Nanobody design against LiuR

The target is LiuR from Geomicrobium, a MerR-family protein predicted to regulate the leucine degradation pathway.

Target sequence: MAWTITELAQQFDVTTRTIRFYEEKGLIHPDRTDAGQRTYSKREFVRLRLILRGKRYGFSLSEIAEMIELFDVDRTEQKQLETTITYGRKKVAELNETIESFIALRDEMEEMLVTFEDKLQRINKLE

The site is mostly helical. Hydrophobic target residues, including F45, V46, L50, F71 and L81, lie among the basic K42, R43, R49 and R53 and the polar E77 and Q80. Loops contribute M1, W3 and R75.

Starting nanobody: DVQLVESGGGLVQPGGSLRLSCAASESLNFMGYDAWYRQGPGEQRELVAVIDFFSDADYADSVKGRFTISRDNAKNMVYLLMSNLRPEDTAVYYCNRDDSRPWGQGTQVTVSS

Co-folded model of the target and the binder:
Amino acid sequence: MAWTITELAQQFDVTTRTIRFYEEKGLIHPDRTDAGQRTYSKREFVRLRLILRGKRYGFSLSEIAEMIELFDVDRTEQKQLETTITYGRKKVAELNETIESFIALRDEMEEMLVTFEDKLQRINKLE
Amino acid sequence: DVQLVESGGGLVQPGGSLRLSCAASESLNFMGYDAWYRQGPGEQRELVAVIDFFSDADYADSVKGRFTISRDNAKNMVYLLMSNLRPEDTAVYYCNRDDSRPWGQGTQVTVSS
């Protein structure tokens, strides 16, 4: 089973330029038809999905590339788990900091809204 | 080397259901995938379904809506739930990781009245 670059881009709702960019970064390795058209195997299809998932979790492309390289170098279960846990814990810590920031922002906005609602209510008390 | 052992095949009537299991000797990594293939009598092996570490799945058109691939990362298991089975689903079913060799022995599924 193989995909063209257009089929792959359509499947994942990305541009063909994005897929070519990942090829340039060494993350995706297409084959070629006799006519020179790029084709993508099941392996590359799954790899693209995993790259896009990493980006959705907030990993940079360089972090994703580093994880891919480590997984390709040592495929033992232990090393793969250690790598996964290390990157995962780092990302969770970063997310916790961001969540704390947003909670503070939300609380500040709610305090302002209560104040403004009270002011509006006093204005509208003449009905 | 990862060892993958298929089980759960059998004889089933058309319209019936069957769940195949694949026991893996090692965890799947972030970049890996497991897949079910099948090979009918006199046919080439064909991809049926694929699933990655995050349980994202893709299916051959011939089985979409009838088959469900799933995984249990804690148990290192991959499953294929086959529903509304048809005679043309009769095949030896294989699970495989990352298209590696060697292939397992497979498990026979026979759909017959």

In the binder's CDR1, F30 and M31 rest against target F71. In CDR2, D52 and D58 form salt bridges with target R49, and D56 with target R53. In CDR3, D98 and D99 pair with target R75 and K42, respectively.

Every structure and effect here comes from computational prediction, with nothing measured at the bench. Each trial modifies the baseline, the best design so far, and its replacements carry forward only if they improve on it.

Trial 1 makes F54L in CDR2 and D98E in CDR3, and the predicted effect is negative. F54 lies against target L50 and R53, while D98 pairs with target R75. Leucine may cover that surface less well than a ring, but the variant cannot be placed reliably, so the cause is open.

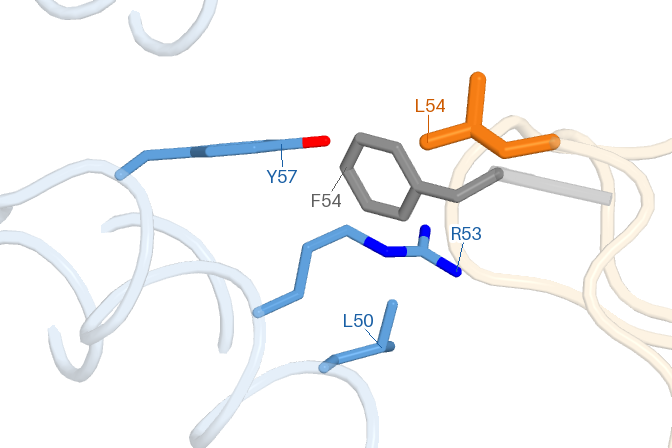
F54L beside target L50, R53 and Y57, with the old side chain gray, the new one orange and target residues blue. Only one of the repeated predictions is pictured each time, with dashes for its possible hydrogen bonds; the text follows the consensus of the predictions, so the two can differ.

With N29G and M31L in CDR1, trial 2 improves the modelled interface. G29 gives up a hydrogen bond to target Q80 and only grazes the surface. L31 keeps target L50 and F71, trading I68 for R47 and D72. Glycine's flexibility or leucine's branched shape may help the loop settle. Both enter the baseline.

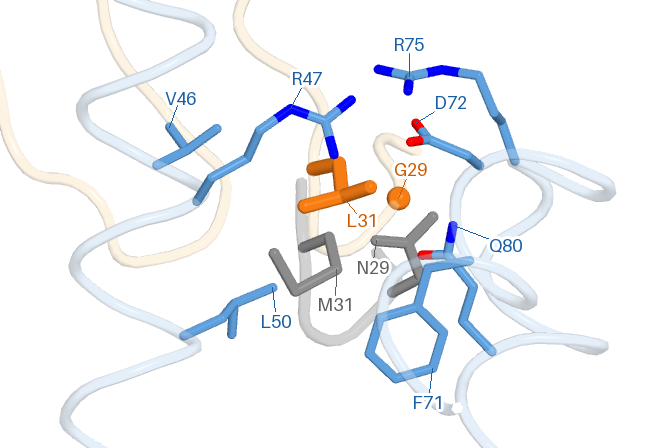
M31L and N29G among target R47, L50, F71, D72 and Q80.

Trial 3 pairs G29S with Y33D, and the modelled interface deteriorates sharply. Y33 in CDR1 leans on target K42 and R43. Aspartate complements their charge but lacks a ring to cover their long side chains, a possible cost that cannot be checked without a dependable pose.

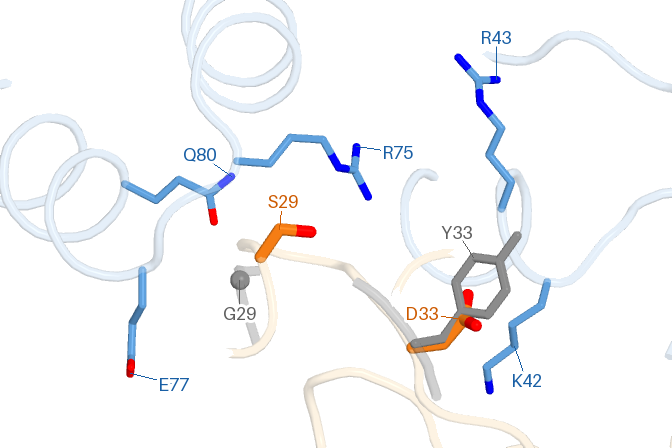
Y33D and G29S overlaid on the baseline pose, near target K42, R43 and Q80.

For G29R and F30W in trial 4, the predicted effect is strongly negative. Baseline F30 nestles against target F71, Q80 and L81, with a backbone hydrogen bond to Q80. Two larger side chains may crowd the loop, although their placement is uncertain.

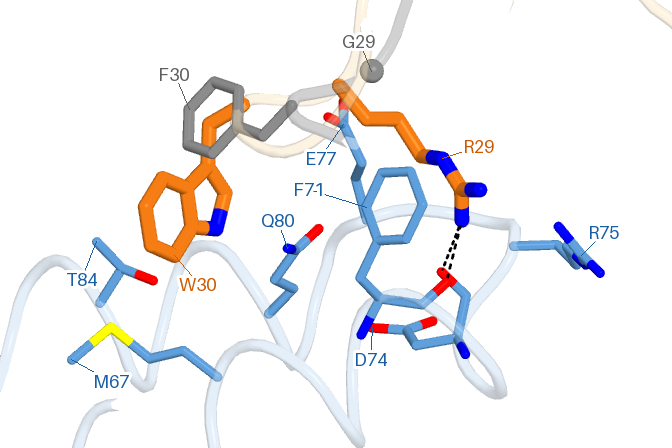
F30W and G29R near target F71, R75 and Q80.

Trial 5 introduces L31Y and D58M, with a large negative predicted effect. Tyrosine may be too bulky for the space by target L50 and F71. Methionine cannot keep the salt bridge that D58 now makes with target K42. No trustworthy pose separates these explanations.

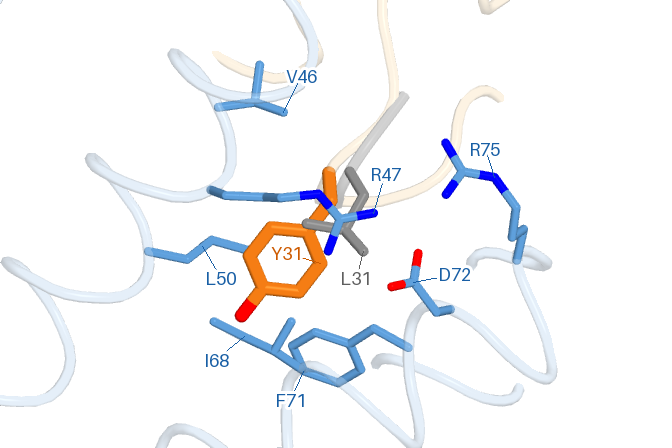
L31Y overlaid on the baseline pose, beside target L50, F71 and D72.

In trial 6, G29Y and F30M make the modelled interface deteriorate. Y29 adds a hydrogen bond to target R75, while M30 keeps target F71 and Q80 but exchanges L81 for T84. The new bond apparently fails to offset losing the glycine or the phenyl ring.

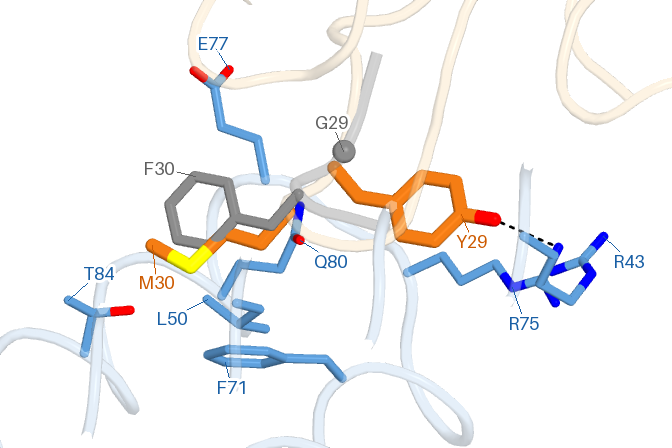
F30M and G29Y with target F71, R75, Q80 and T84.

Trial 7 combines F30I with D98Y, and the predicted effect is strongly negative. The pair removes both the ring against target F71 and the charge facing target R75. Either loss could matter, and the new contacts are unresolved.

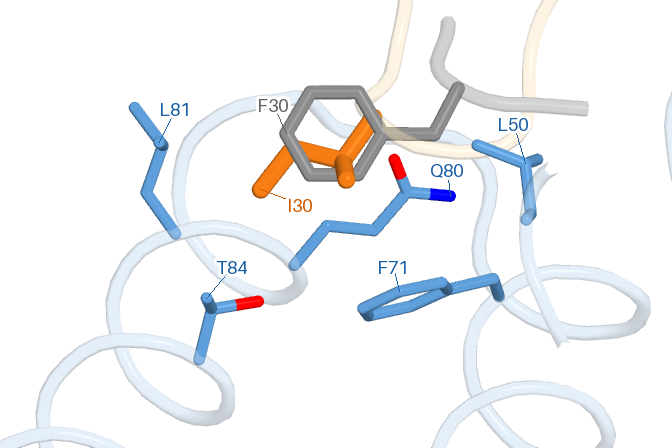
F30I near target F71, Q80 and L81.

With F30H and D56S in trial 8, the modelled interface deteriorates greatly. Histidine is more polar than phenylalanine, probably a poor match for target F71 and L81. Serine removes the charge behind D56's current salt bridge to target R49. No clear pose emerges.

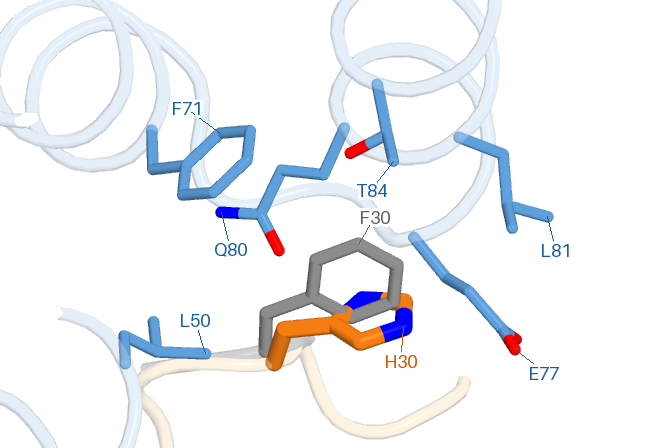
F30H overlaid on the baseline pose, among target F71, Q80 and L81.

Trial 9 makes Y33W and D52F, and the predicted effect is positive. W33 stays against target K42 and R43. F52 surrenders salt bridges to target K42 and R49, but still touches K42 and V46 and adds F45. This patch seems to reward nonpolar coverage despite its charge. The baseline takes both replacements.

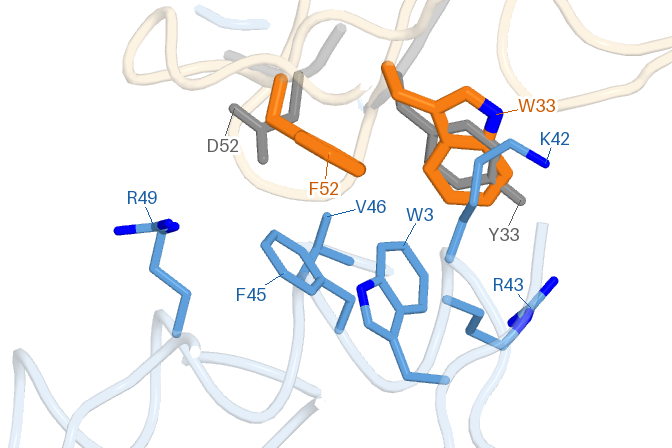
D52F and Y33W beside target K42, R43, F45 and V46.

F30A and L31P, in trial 10, have a strongly negative predicted effect. Alanine removes the ring beside target F71. Proline restricts the backbone where L31 hydrogen-bonds to target R75. Both could unseat CDR1, though the variant's position is uncertain.

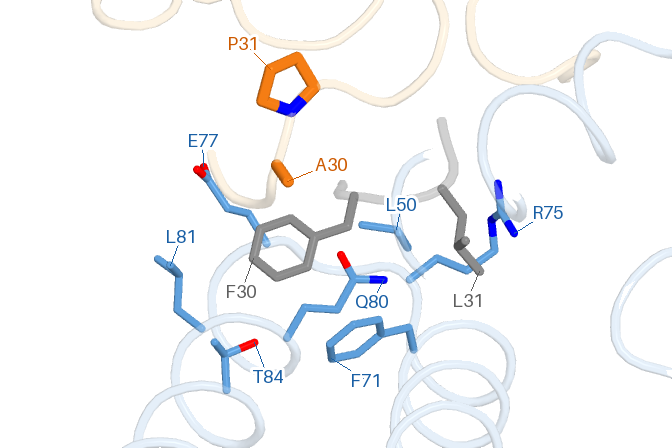
F30A and L31P overlaid on the baseline pose, near target L50, F71 and R75.

Trial 11 places F53H and D58E in CDR2, and the modelled interface improves. H53 only brushes target E77, where F53 makes fuller contact, and binder F54 loses target R49. E58 keeps target M1, adds W3 and hydrogen-bonds to Q11. Its longer reach may explain the gain, but H53 could contribute too. Both join the baseline.

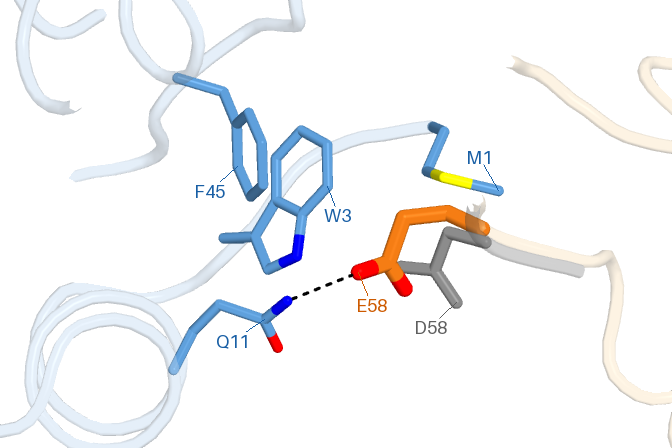
D58E with target M1, W3, Q11 and F45.

For G29I and D98E in trial 12, the predicted effect is strongly negative. I29 contacts target R75, and E98 retains the salt bridge to it. However, binder S27 loses its hydrogen bond and packing with target E77, and F30 loses target L81, suggesting that CDR1 shifts.

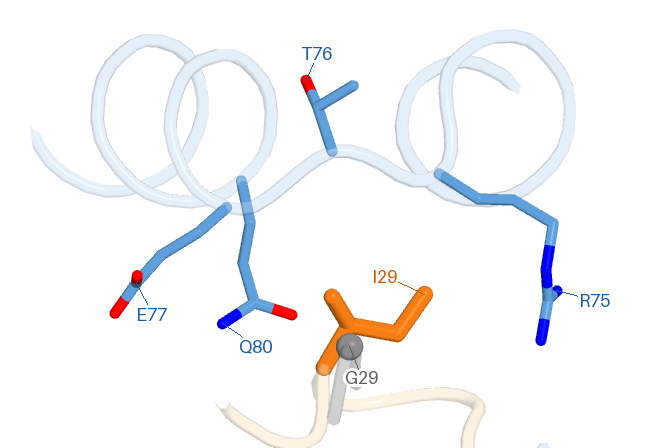
G29I beside target R75, E77 and Q80.

Trial 13 tests F30S with Y59L, and the modelled interface deteriorates severely. Y59 in CDR2 hardly reaches target M1, whereas F30 sits against target F71 and L81. The small, polar serine is therefore the likelier cause, with no reliable pose to confirm it.

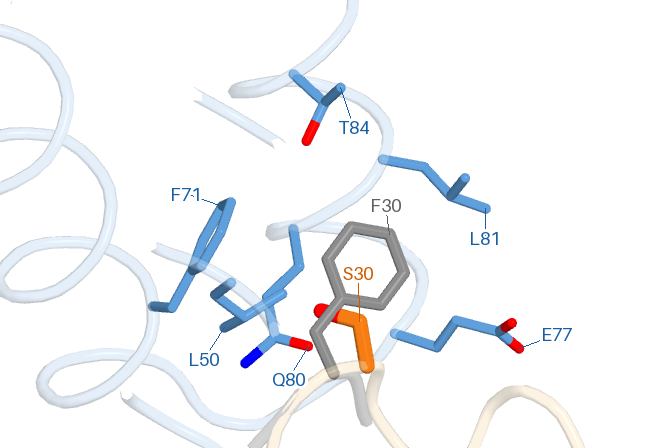
F30S overlaid on the baseline pose, near target F71, Q80 and L81.

W33F and Y59F give a negative predicted effect in trial 14. F33 keeps target K42 but loses R43, while binder position 59 remains peripheral. The smaller ring may be unable to span both basic side chains.

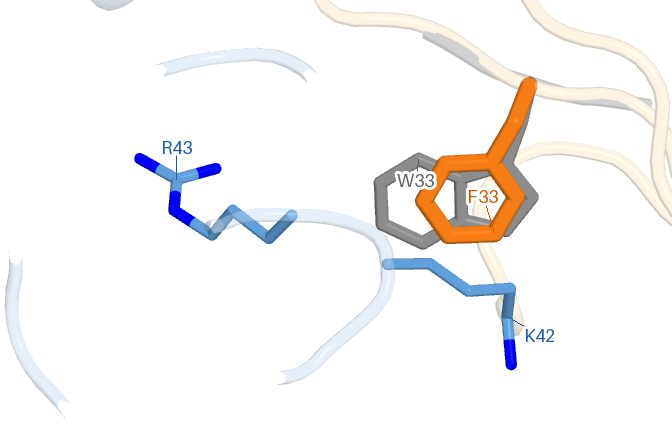
W33F beside target K42 and R43.

Trial 15 makes L28I and F30M in CDR1, and the modelled interface deteriorates. Position 28 skims target E77 either way. M30 retains the phenylalanine's partners and adds target T84, so the contacts alone do not explain the decline.

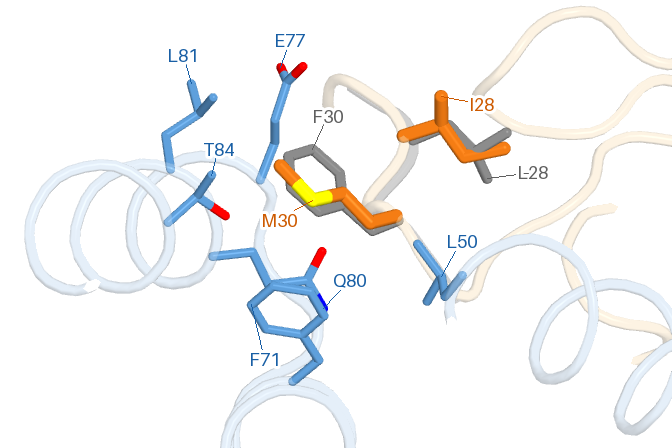
F30M and L28I with target F71, E77, L81 and T84.

With F30I and L31M, trial 16 has a negative predicted effect. I30 keeps the same partners. M31 exchanges target L50 and D72 for V46 and R47 and adds a backbone hydrogen bond to Q80. Binder Y37 gains a hydrogen bond to target K42, but F54 and D56 lose target L50 and F45, respectively. The lost packing may outweigh the new bonds.

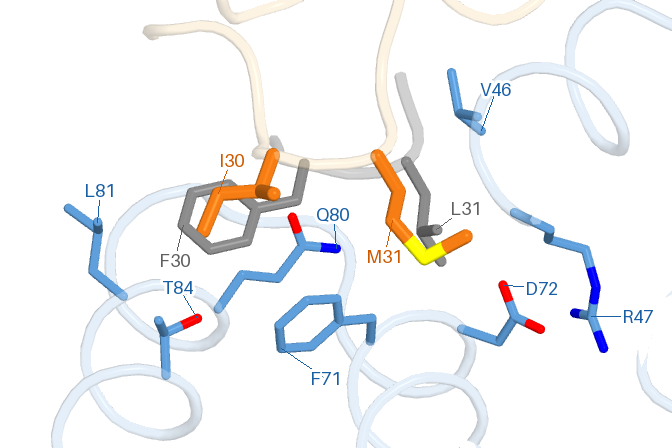
L31M and F30I among target V46, R47, F71 and Q80.

In trial 17, G29S and F30L make the modelled interface deteriorate sharply. S29 settles against target R75, while L30 holds target F71 and Q80 but loses L81. These modest contact changes hardly account for so large an effect.

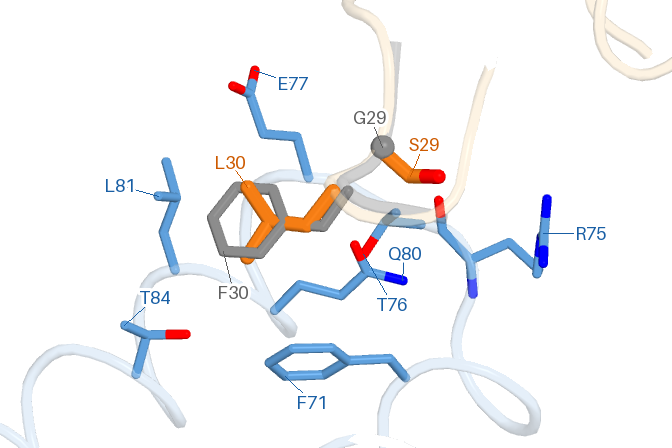
F30L and G29S near target F71, R75, Q80 and L81.

Trial 18 restores two starting residues through W33Y and F52D, and the predicted effect is negative. Y33 keeps target K42 and R43. D52 regains salt bridges to target K42 and R49 but trades F45 for V46. Although binder F54 and D56 gain contacts, E58 loses its hydrogen bond to target Q11, and D99 its salt bridge to target K42. The result agrees with trial 9.

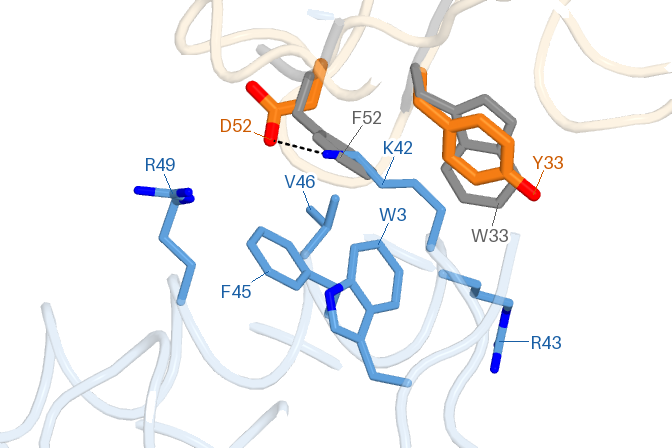
F52D and W33Y beside target K42, R43, F45 and R49.

W33E and E58W, in trial 19, produce a large negative predicted effect. One removes the ring over target K42 and R43, and the other puts bulk where glutamate bonds to target Q11. The variant has no dependable placement, so neither can be singled out.

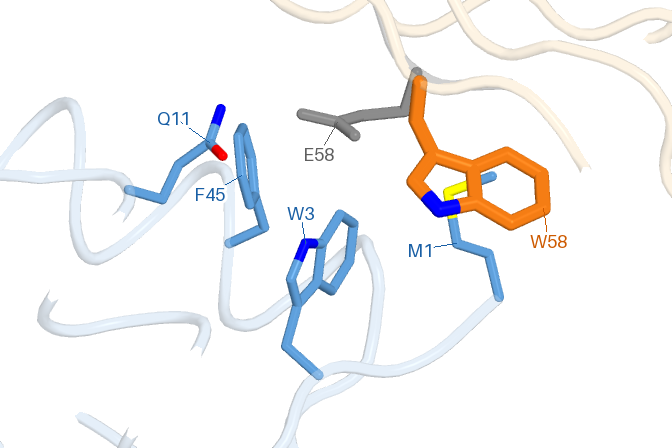
E58W overlaid on the baseline pose, near target M1, W3 and Q11.

The best design is the baseline from trial 11, carrying N29G, M31L, Y33W, D52F, F53H and D58E. Its modelled interface improves greatly on the start and is predicted with moderate confidence.

Final sequence: DVQLVESGGGLVQPGGSLRLSCAASESLGFLGWDAWYRQGPGEQRELVAVIFHFSDAEYADSVKGRFTISRDNAKNMVYLLMSNLRPEDTAVYYCNRDDSRPWGQGTQVTVSS

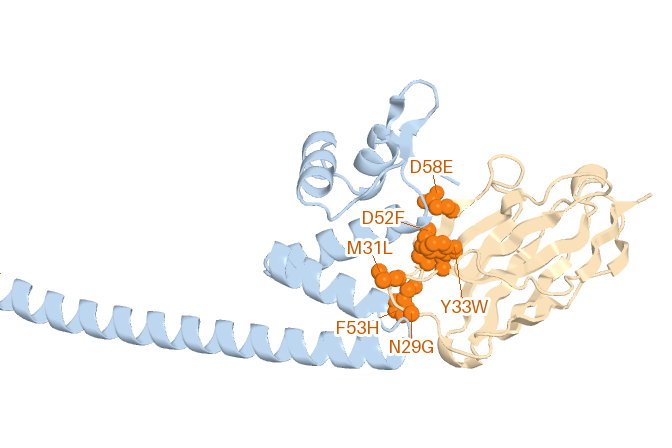
The final complex, with the target pale blue, the binder pale orange and side chains that differ from the start as orange spheres.

Because replacements come in pairs, preferences at single positions are inferences. In the binder's CDR1, the predictions favor glycine at 29, phenylalanine at 30 against target F71 and L81, and leucine at 31 against target L50 and F71, with S27 bonding to target E77. They also favor broad aromatic side chains, W33 and F52, over target K42, R43 and F45, and retain F54 against target L50 and R53.

Around this core, the favored design uses acidic side chains: D56 for target R49, E58 for target Q11, D98 for target R75 and D99 for target K42. The predictions argue against adding a side chain at 29, replacing F30 even with another hydrophobic residue, or exchanging the rings at 33 and 52 for acids simply because the target surface is basic.